User: The target is a DUF2267 domain-containing protein from Myxococcaceae: MAQAHENETEKQERHERRHDAHVRATYAAFIRHLCELSALPPALAECAAVSVLGALERRLMPDGARNLESQLPRLLVAFLPPAEERPPRPRRFGREALVESVAEDLQMPVDRAELVVRSVLRAFQDQISEGEADKVASNLPADLQALWRLTQ
The starting minibinder is: DDEEEEEIEEAVDPLGDFLERMAKKYAREASEDEDDEERRRRRIERLKRRLERAVSLVRDELIELIASQ

Predicted starting complex, target first:
Amino acid sequence: MAQAHENETEKQERHERRHDAHVRATYAAFIRHLCELSALPPALAECAAVSVLGALERRLMPDGARNLESQLPRLLVAFLPPAEERPPRPRRFGREALVESVAEDLQMPVDRAELVVRSVLRAFQDQISEGEADKVASNLPADLQALWRLTQ
Amino acid sequence: DDEEEEEIEEAVDPLGDFLERMAKKYAREASEDEDDEERRRRRIERLKRRLERAVSLVRDELIELIASQ
């Protein structure tokens, strides 16, 4: 590959590289913040974020999930299945089932998983706009909405 | 004649084990009414590869930051 090209192609690659670095930095900053909130090691924090986001995605209507995901780090959203591989209808479940699902995904006791879920929900809310957070809450059943509101 | 052994035969790797569980979970949810075991297996493999690519993107960022010091 010739490397002395500095025309439009090189400018384009530089722009794309800078954009990619920003997206990854946003992911890293999000995971760092979640580690601070949860006291989890980074690898487990990544798993926790994916597990909770996946649970929310399955509970929300497709448009609601898309809106939420649009305000989260792109590299986090990349861990979710593409729309083609998602169930056609949201699943109906509440707080207990969500926490049990996360506990199973992370292979930890339910009591610990509940604390992790609260930290992840808090981290999501710190990342997204207040308007988006309100929309997500309004589309959740009452017990999940209460959990969302209790995150600190 | 056995299915190939699972690829999770490595030392405790919480992320790798987690991603495999998630790929299997996603595949079950997407094809709940599908009886074709071969199609389900291909879907699991496709989802695993997608997840591995996502991990690679995250890992490359860390390597690049260290090297650019």
């Amino acid at each position: 590959m010739a490397q002395a090209h500095e025309n439009e192609t090189e400018k384009q690659e530089r722009h794309e590289r800078r954009h990619d670095a920003h997206v990854r930095a946003t992911y890293a900053a999000f995971i760092r913040h979640l580690c601070e909130l949860s006291a989890l090691p980074p690898a487990l924090a990544e798993c926790a974020a994916v597990s909770v986001l996946g649970a929310l995605e399955r509970r929300l209507m497709p448009d609601g999930a898309r809106n939420l995901e649009s305000q989260l780090p792109r590299l986090l959203v990349a861990f979710l299945p593409p729309a083609e591989e998602r169930p056609p209808r949201p699943r109906r479940f509440g707080r207990e089932a969500l926490v049990e699902s996360v506990a199973e995904d992370l292979q930890m006791p339910v009591d610990r998983a509940e604390l992790v879920v609260r930290s992840v929900l808090r981290a999501f809310q710190d990342q997204i706009s207040e308007g988006e957070a309100d929309k997500v809450a309004s589309n959740l059943p009452a017990d999940l909405q209460a959990l969302w509101r209790l995150t600190q | 004649d056995d299915e190939e052994e699972e690829e999770i035969e490595e030392a405790v790797d919480p992320l790798g084990d987690f991603l495999e569980r998630m790929a299997k979970k996603y595949a079950r949810e997407a094809s709940e009414d599908e009886d074709d075991e071969e199609r389900r297996r291909r879907r699991i493999e496709r989802l695993k590869r997608r997840l591995e690519r996502a991990v690679s993107l995250v890992r490359d960022e860390l390597i690049e930051l260290i090297a650019s010091q």
How does it sit?

Advisor: Two binder helices lie against the target. On the first, F18 packs against target C47, V50, S51, D105 and L106, while K25 and E29 form salt bridges with target D105 and R58. The second runs from target E85 past F79 and L75 to Y27 and R24. Every structure and effect here comes from a computed prediction, not a measurement.

User: Could L62I strengthen binding?

Advisor: No, predicted binding stays about level. Binder L62 has no steady contact, and isoleucine reaches target Y27 without evident benefit. The starting design remains the reference, the design to beat.

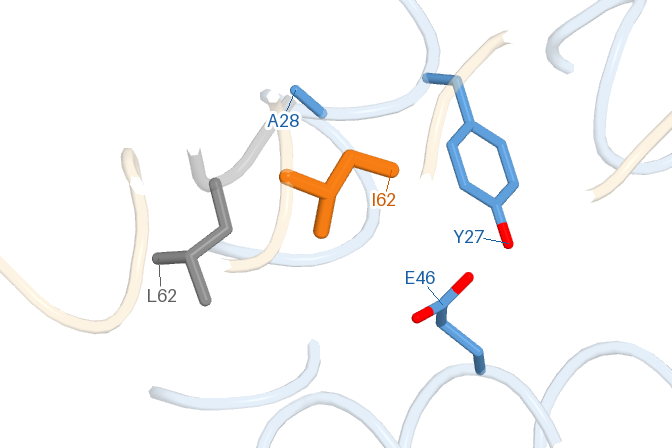
L62I near target Y27, A28 and E46, with the old side chain overlaid in gray, the new one orange and the target blue. Here and below, any dashes link polar atoms that lie close in one sampled model; the text goes by what most predictions agree on, which may be fewer bonds.

User: Does A54V gain or lose affinity?

Advisor: It gains predicted affinity and becomes the reference. Both residues pack against target A78 and F79, so valine's extra methyl groups probably fill that hydrophobic spot more snugly.

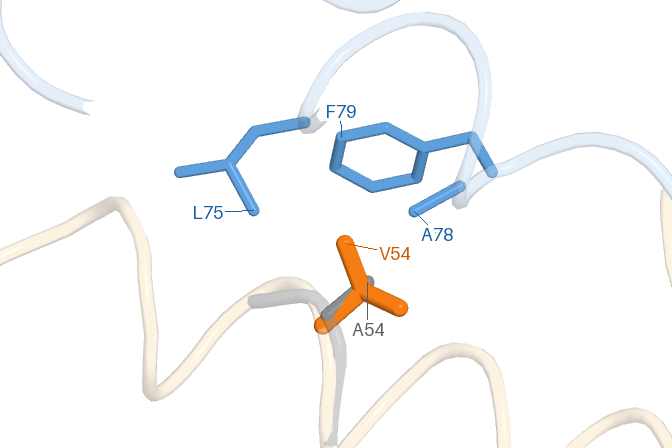
A54V beside target L75, A78 and F79.

User: Would I regret ordering A30Y?

Advisor: Probably; predicted binding gets worse. Alanine only grazes target E85. Tyrosine hydrogen-bonds to target E57 and touches R58, P81, R86 and P87, but binder R43 and L47 lose hold of E85. The ring may displace more useful contacts than it adds.

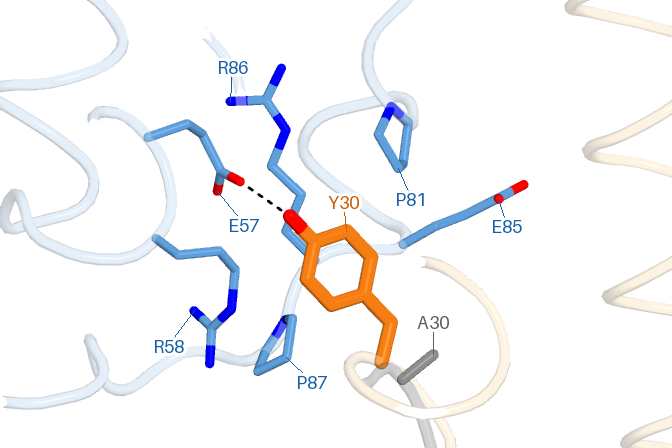
A30Y among target E57, R58, P81, E85, R86 and P87.

User: Is E7D with R50L likely to gain or lose affinity?

Advisor: It is predicted to lose affinity. Binder position 7 has no steady contact either way. Leucine at 50 keeps the packing on target P82 but cannot make arginine's hydrogen bonds to the A78 and L80 backbone. That is a plausible cause, though this candidate doesn't separate the changes.

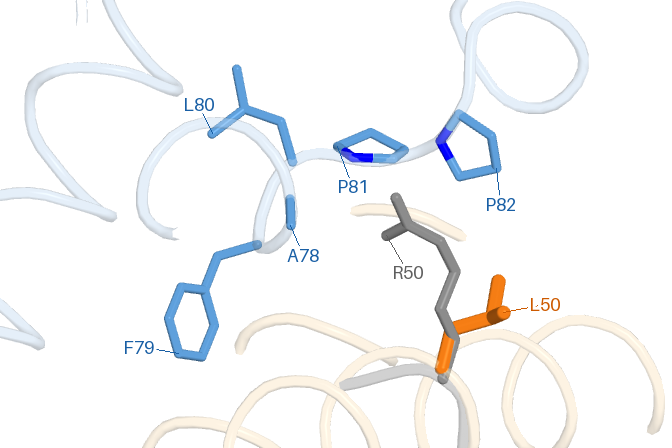
R50L beside target A78, F79, L80, P81 and P82.

User: Is V58T with I66T enhancing, neutral or detrimental?

Advisor: Strongly enhancing in the prediction, and both changes join A54V in the reference. Binder T58 keeps valine's packing on target Y27 and L75, adds F79 and hydrogen-bonds to target E46. Position 66 goes from packing on target P42 to skimming it, and binder E61 gains target A28. Threonine's valine-like shape and hydroxyl seem to suit a hydrophobic patch edged by an acid, but neither change can take sole credit.

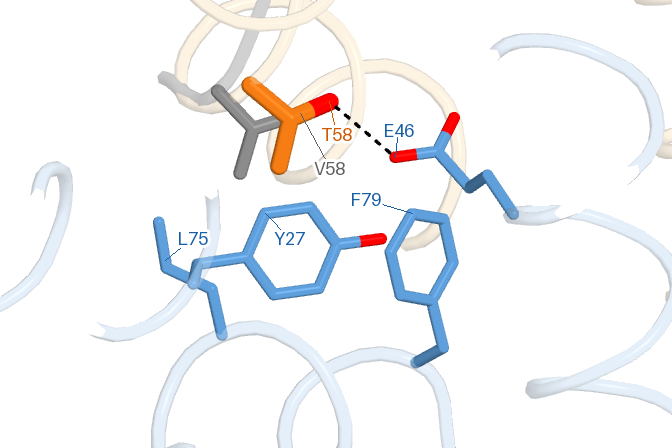
V58T among target Y27, E46, L75 and F79.

User: Is D60G with L65I likely to hurt the interaction?

Advisor: Yes, the prediction says it does. Binder position 60 goes from no steady contact to brushing target R24, while 65 loses target I31, R32 and P42. Binder T58 also loses its hydrogen bond, and E61 its packing on target R24 and A28. Glycine may loosen the helix, though both changes are in play.

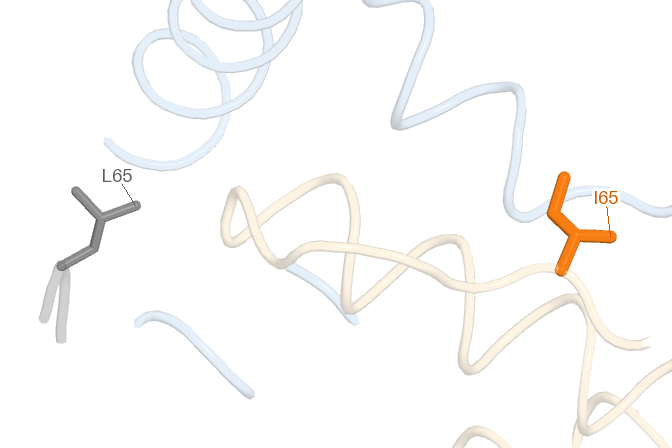
L65I with the old binder overlaid on the new pose and no target residue close enough to draw.

User: Could L65I alone boost binding?

Advisor: No, predicted binding holds level, so the reference stays. Isoleucine keeps leucine's contacts with target I31, R32 and P42 and adds A28. The previous loss therefore points to D60G or the combination.

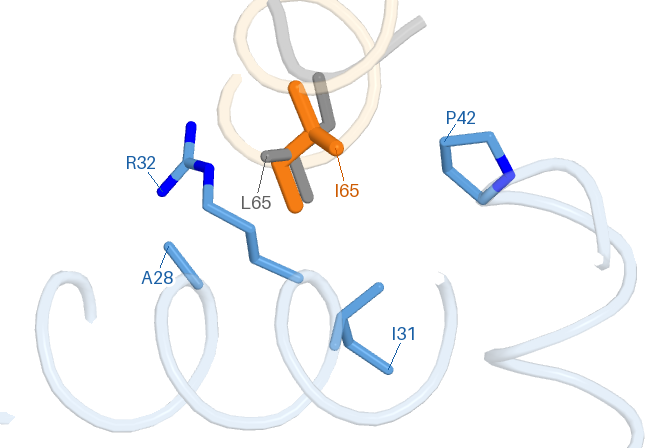
L65I beside target A28, I31, R32 and P42.

User: How does T58E compare with the reference?

Advisor: It loses a great deal of predicted affinity. Glutamate keeps none of threonine's contacts with target Y27, L75, F79 and E46, and binder L57, L62 and L65 each lose a partner. A long, negative side chain probably fits poorly between hydrophobic residues and an acid.

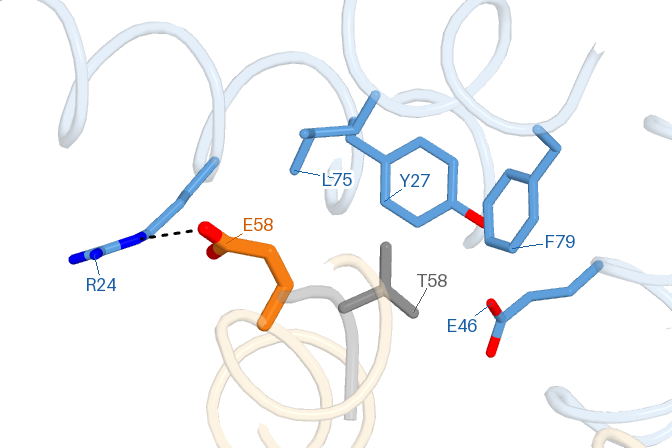
T58E with target R24, Y27, E46, L75 and F79.

User: Would D1S be a regrettable order?

Advisor: Not really; predicted binding is about the same, and the reference stands. Neither residue at the binder's tip has a steady target contact. Binder Y26 gains a hydrogen bond to the target F79 backbone, to no clear effect.

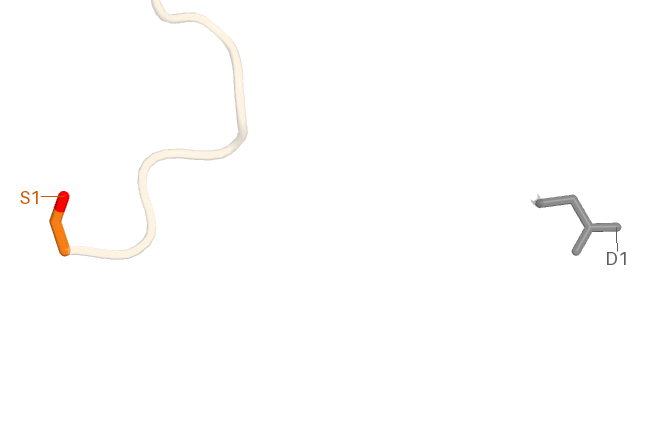
D1S with the old binder overlaid on the new pose and no target residue near enough to show.

User: Which way is R50H likely to move affinity?

Advisor: Down, in the prediction. Histidine keeps arginine's contacts with the target L80 backbone and P82, and adds a hydrogen bond to the A78 backbone. Far away, binder Q69 loses target P42. The local contacts don't explain the drop; arginine's reach or charge may matter.

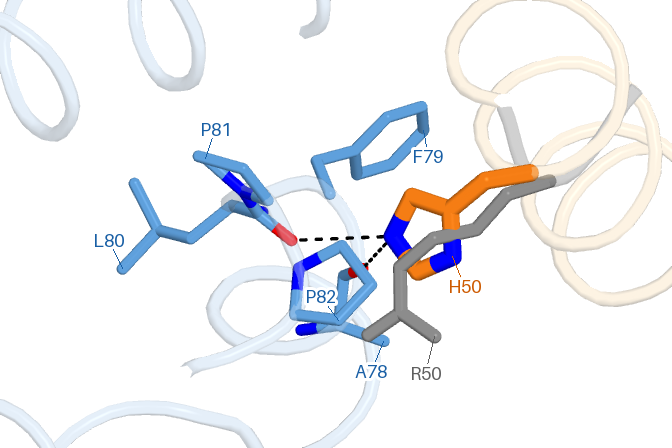
R50H beside target A78, F79, L80, P81 and P82.

User: How would you classify F18Y?

Advisor: Neutral for predicted affinity, so it isn't kept. The ring still packs on target C47, D105 and L106, but trades V50 for hydrogen bonds to S51 and the C47 backbone. Those may only repay the cost of taking a hydroxyl out of water.

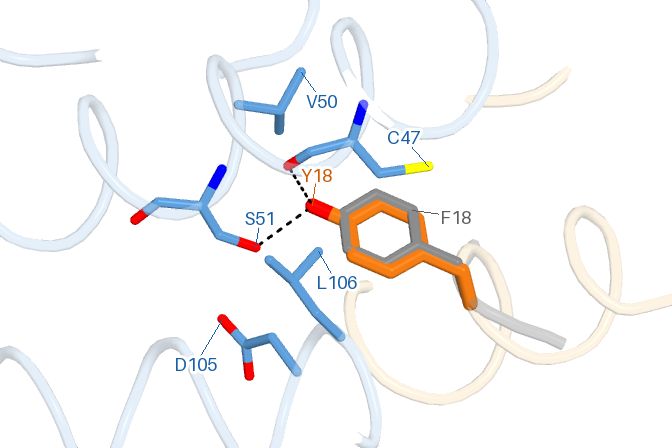
F18Y among target C47, V50, S51, D105 and L106.

User: Is A30H with E61P likely to hurt?

Advisor: Yes, predicted binding weakens. Binder H30 adds a hydrogen bond to the backbone of target E85, but binder R43 and L47 lose E85, as with A30Y. P61 gives up glutamate's packing on target R24 and A28 and its salt bridge, leaving a backbone hydrogen bond to R24. Binder T58 loses its hydrogen bond too. Crowding at 30 and a proline-distorted helix could both contribute.

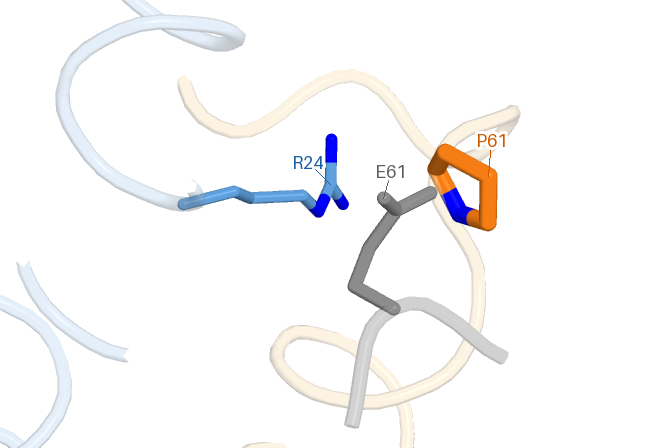
E61P near target R24, with the old binder overlaid on the new pose.

User: Could R50L by itself improve binding?

Advisor: No, predicted binding falls sharply. Packing on target P82 survives, but the hydrogen bond to the L80 backbone goes. Since histidine keeps that bond and still falls short, the site seems to want arginine's length and charge as well as a donor.

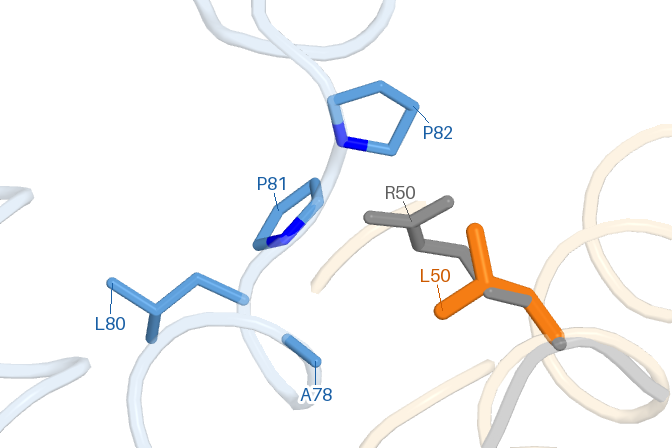
R50L beside target A78, L80, P81 and P82.

User: Does E29Q gain or lose affinity?

Advisor: Neither; predicted affinity is conserved, and the reference is unchanged. Glutamine still packs on target R58 without the salt bridge, suggesting that this charge pair contributes little.

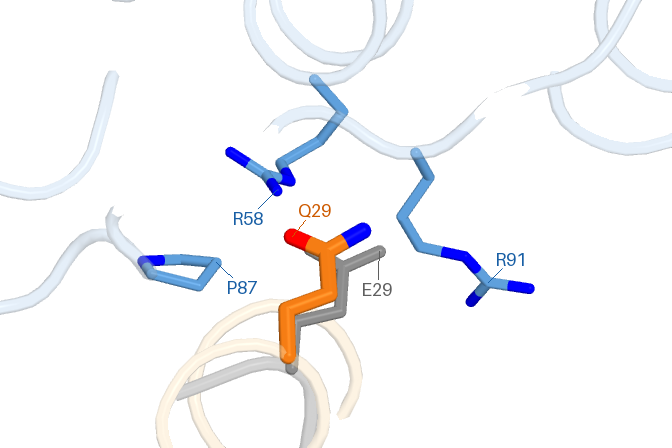
E29Q with target R58, P87 and R91.

User: Would I regret L15R with A30H?

Advisor: Probably, as predicted binding worsens. Binder L15 lightly touches target E46 and C47, whereas arginine finds no steady partner. Position 30 packs on target E85 either way, and binder E29 gains a salt bridge with target R91. These contacts don't settle the cause, although every candidate enlarging A30 fares worse.

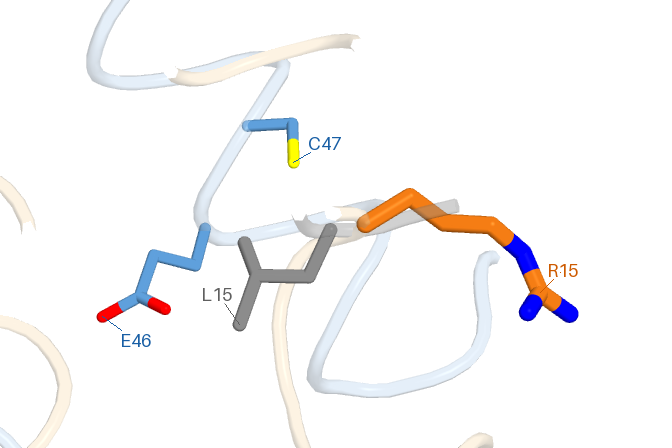
L15R near target E46 and C47.

User: Is E61I likely to gain or lose affinity?

Advisor: Likely neither; predicted affinity holds, and it isn't adopted. Isoleucine loses the salt bridge with target R24, keeps the packing on R24 and A28, and adds Y27. Hydrophobic contact may make up for the lost charge pair.

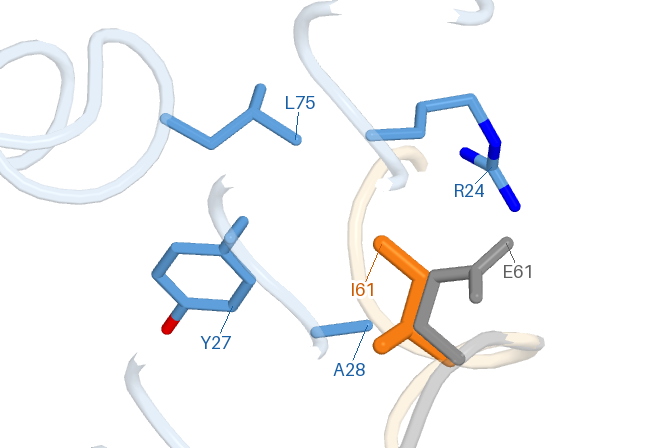
E61I beside target R24, Y27, A28 and L75.

User: Which design is best overall?

Advisor: The one carrying A54V, V58T and I66T, which is predicted to bind far better than the start, with a confidently modelled interface: DDEEEEEIEEAVDPLGDFLERMAKKYAREASEDEDDEERRRRRIERLKRRLERVVSLTRDELIELTASQ

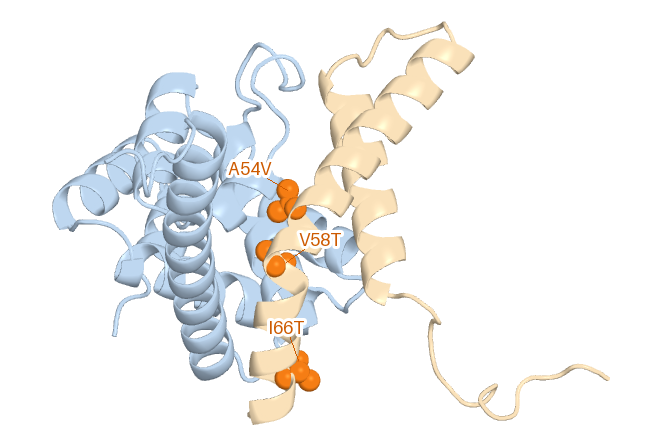
The final complex, with the target pale blue, the binder pale orange and the changed side chains as orange spheres.

User: What does this target want from a binder?

Advisor: The predictions favor compact, branched side chains on the second helix: valine at 54 against target A78 and F79, and threonine at 58, supported only together with T66, between target Y27, L75, F79 and E46. They also favor arginine at 50 by the target L80 backbone, and alanine at 30, which seems to leave binder R43 and L47 room to hold target E85.

Binder 18 accepts phenylalanine or tyrosine near target C47 and L106, and 65 accepts leucine or isoleucine near target I31 and P42. The salt bridges from binder 29 and 61 look individually dispensable. The predictions argue most strongly against glutamate at 58 and leucine at 50, and also against histidine at 50 and bulk at 30. Glycine at 60, proline at 61 and arginine at 15 are suspect, though each appears only alongside another change.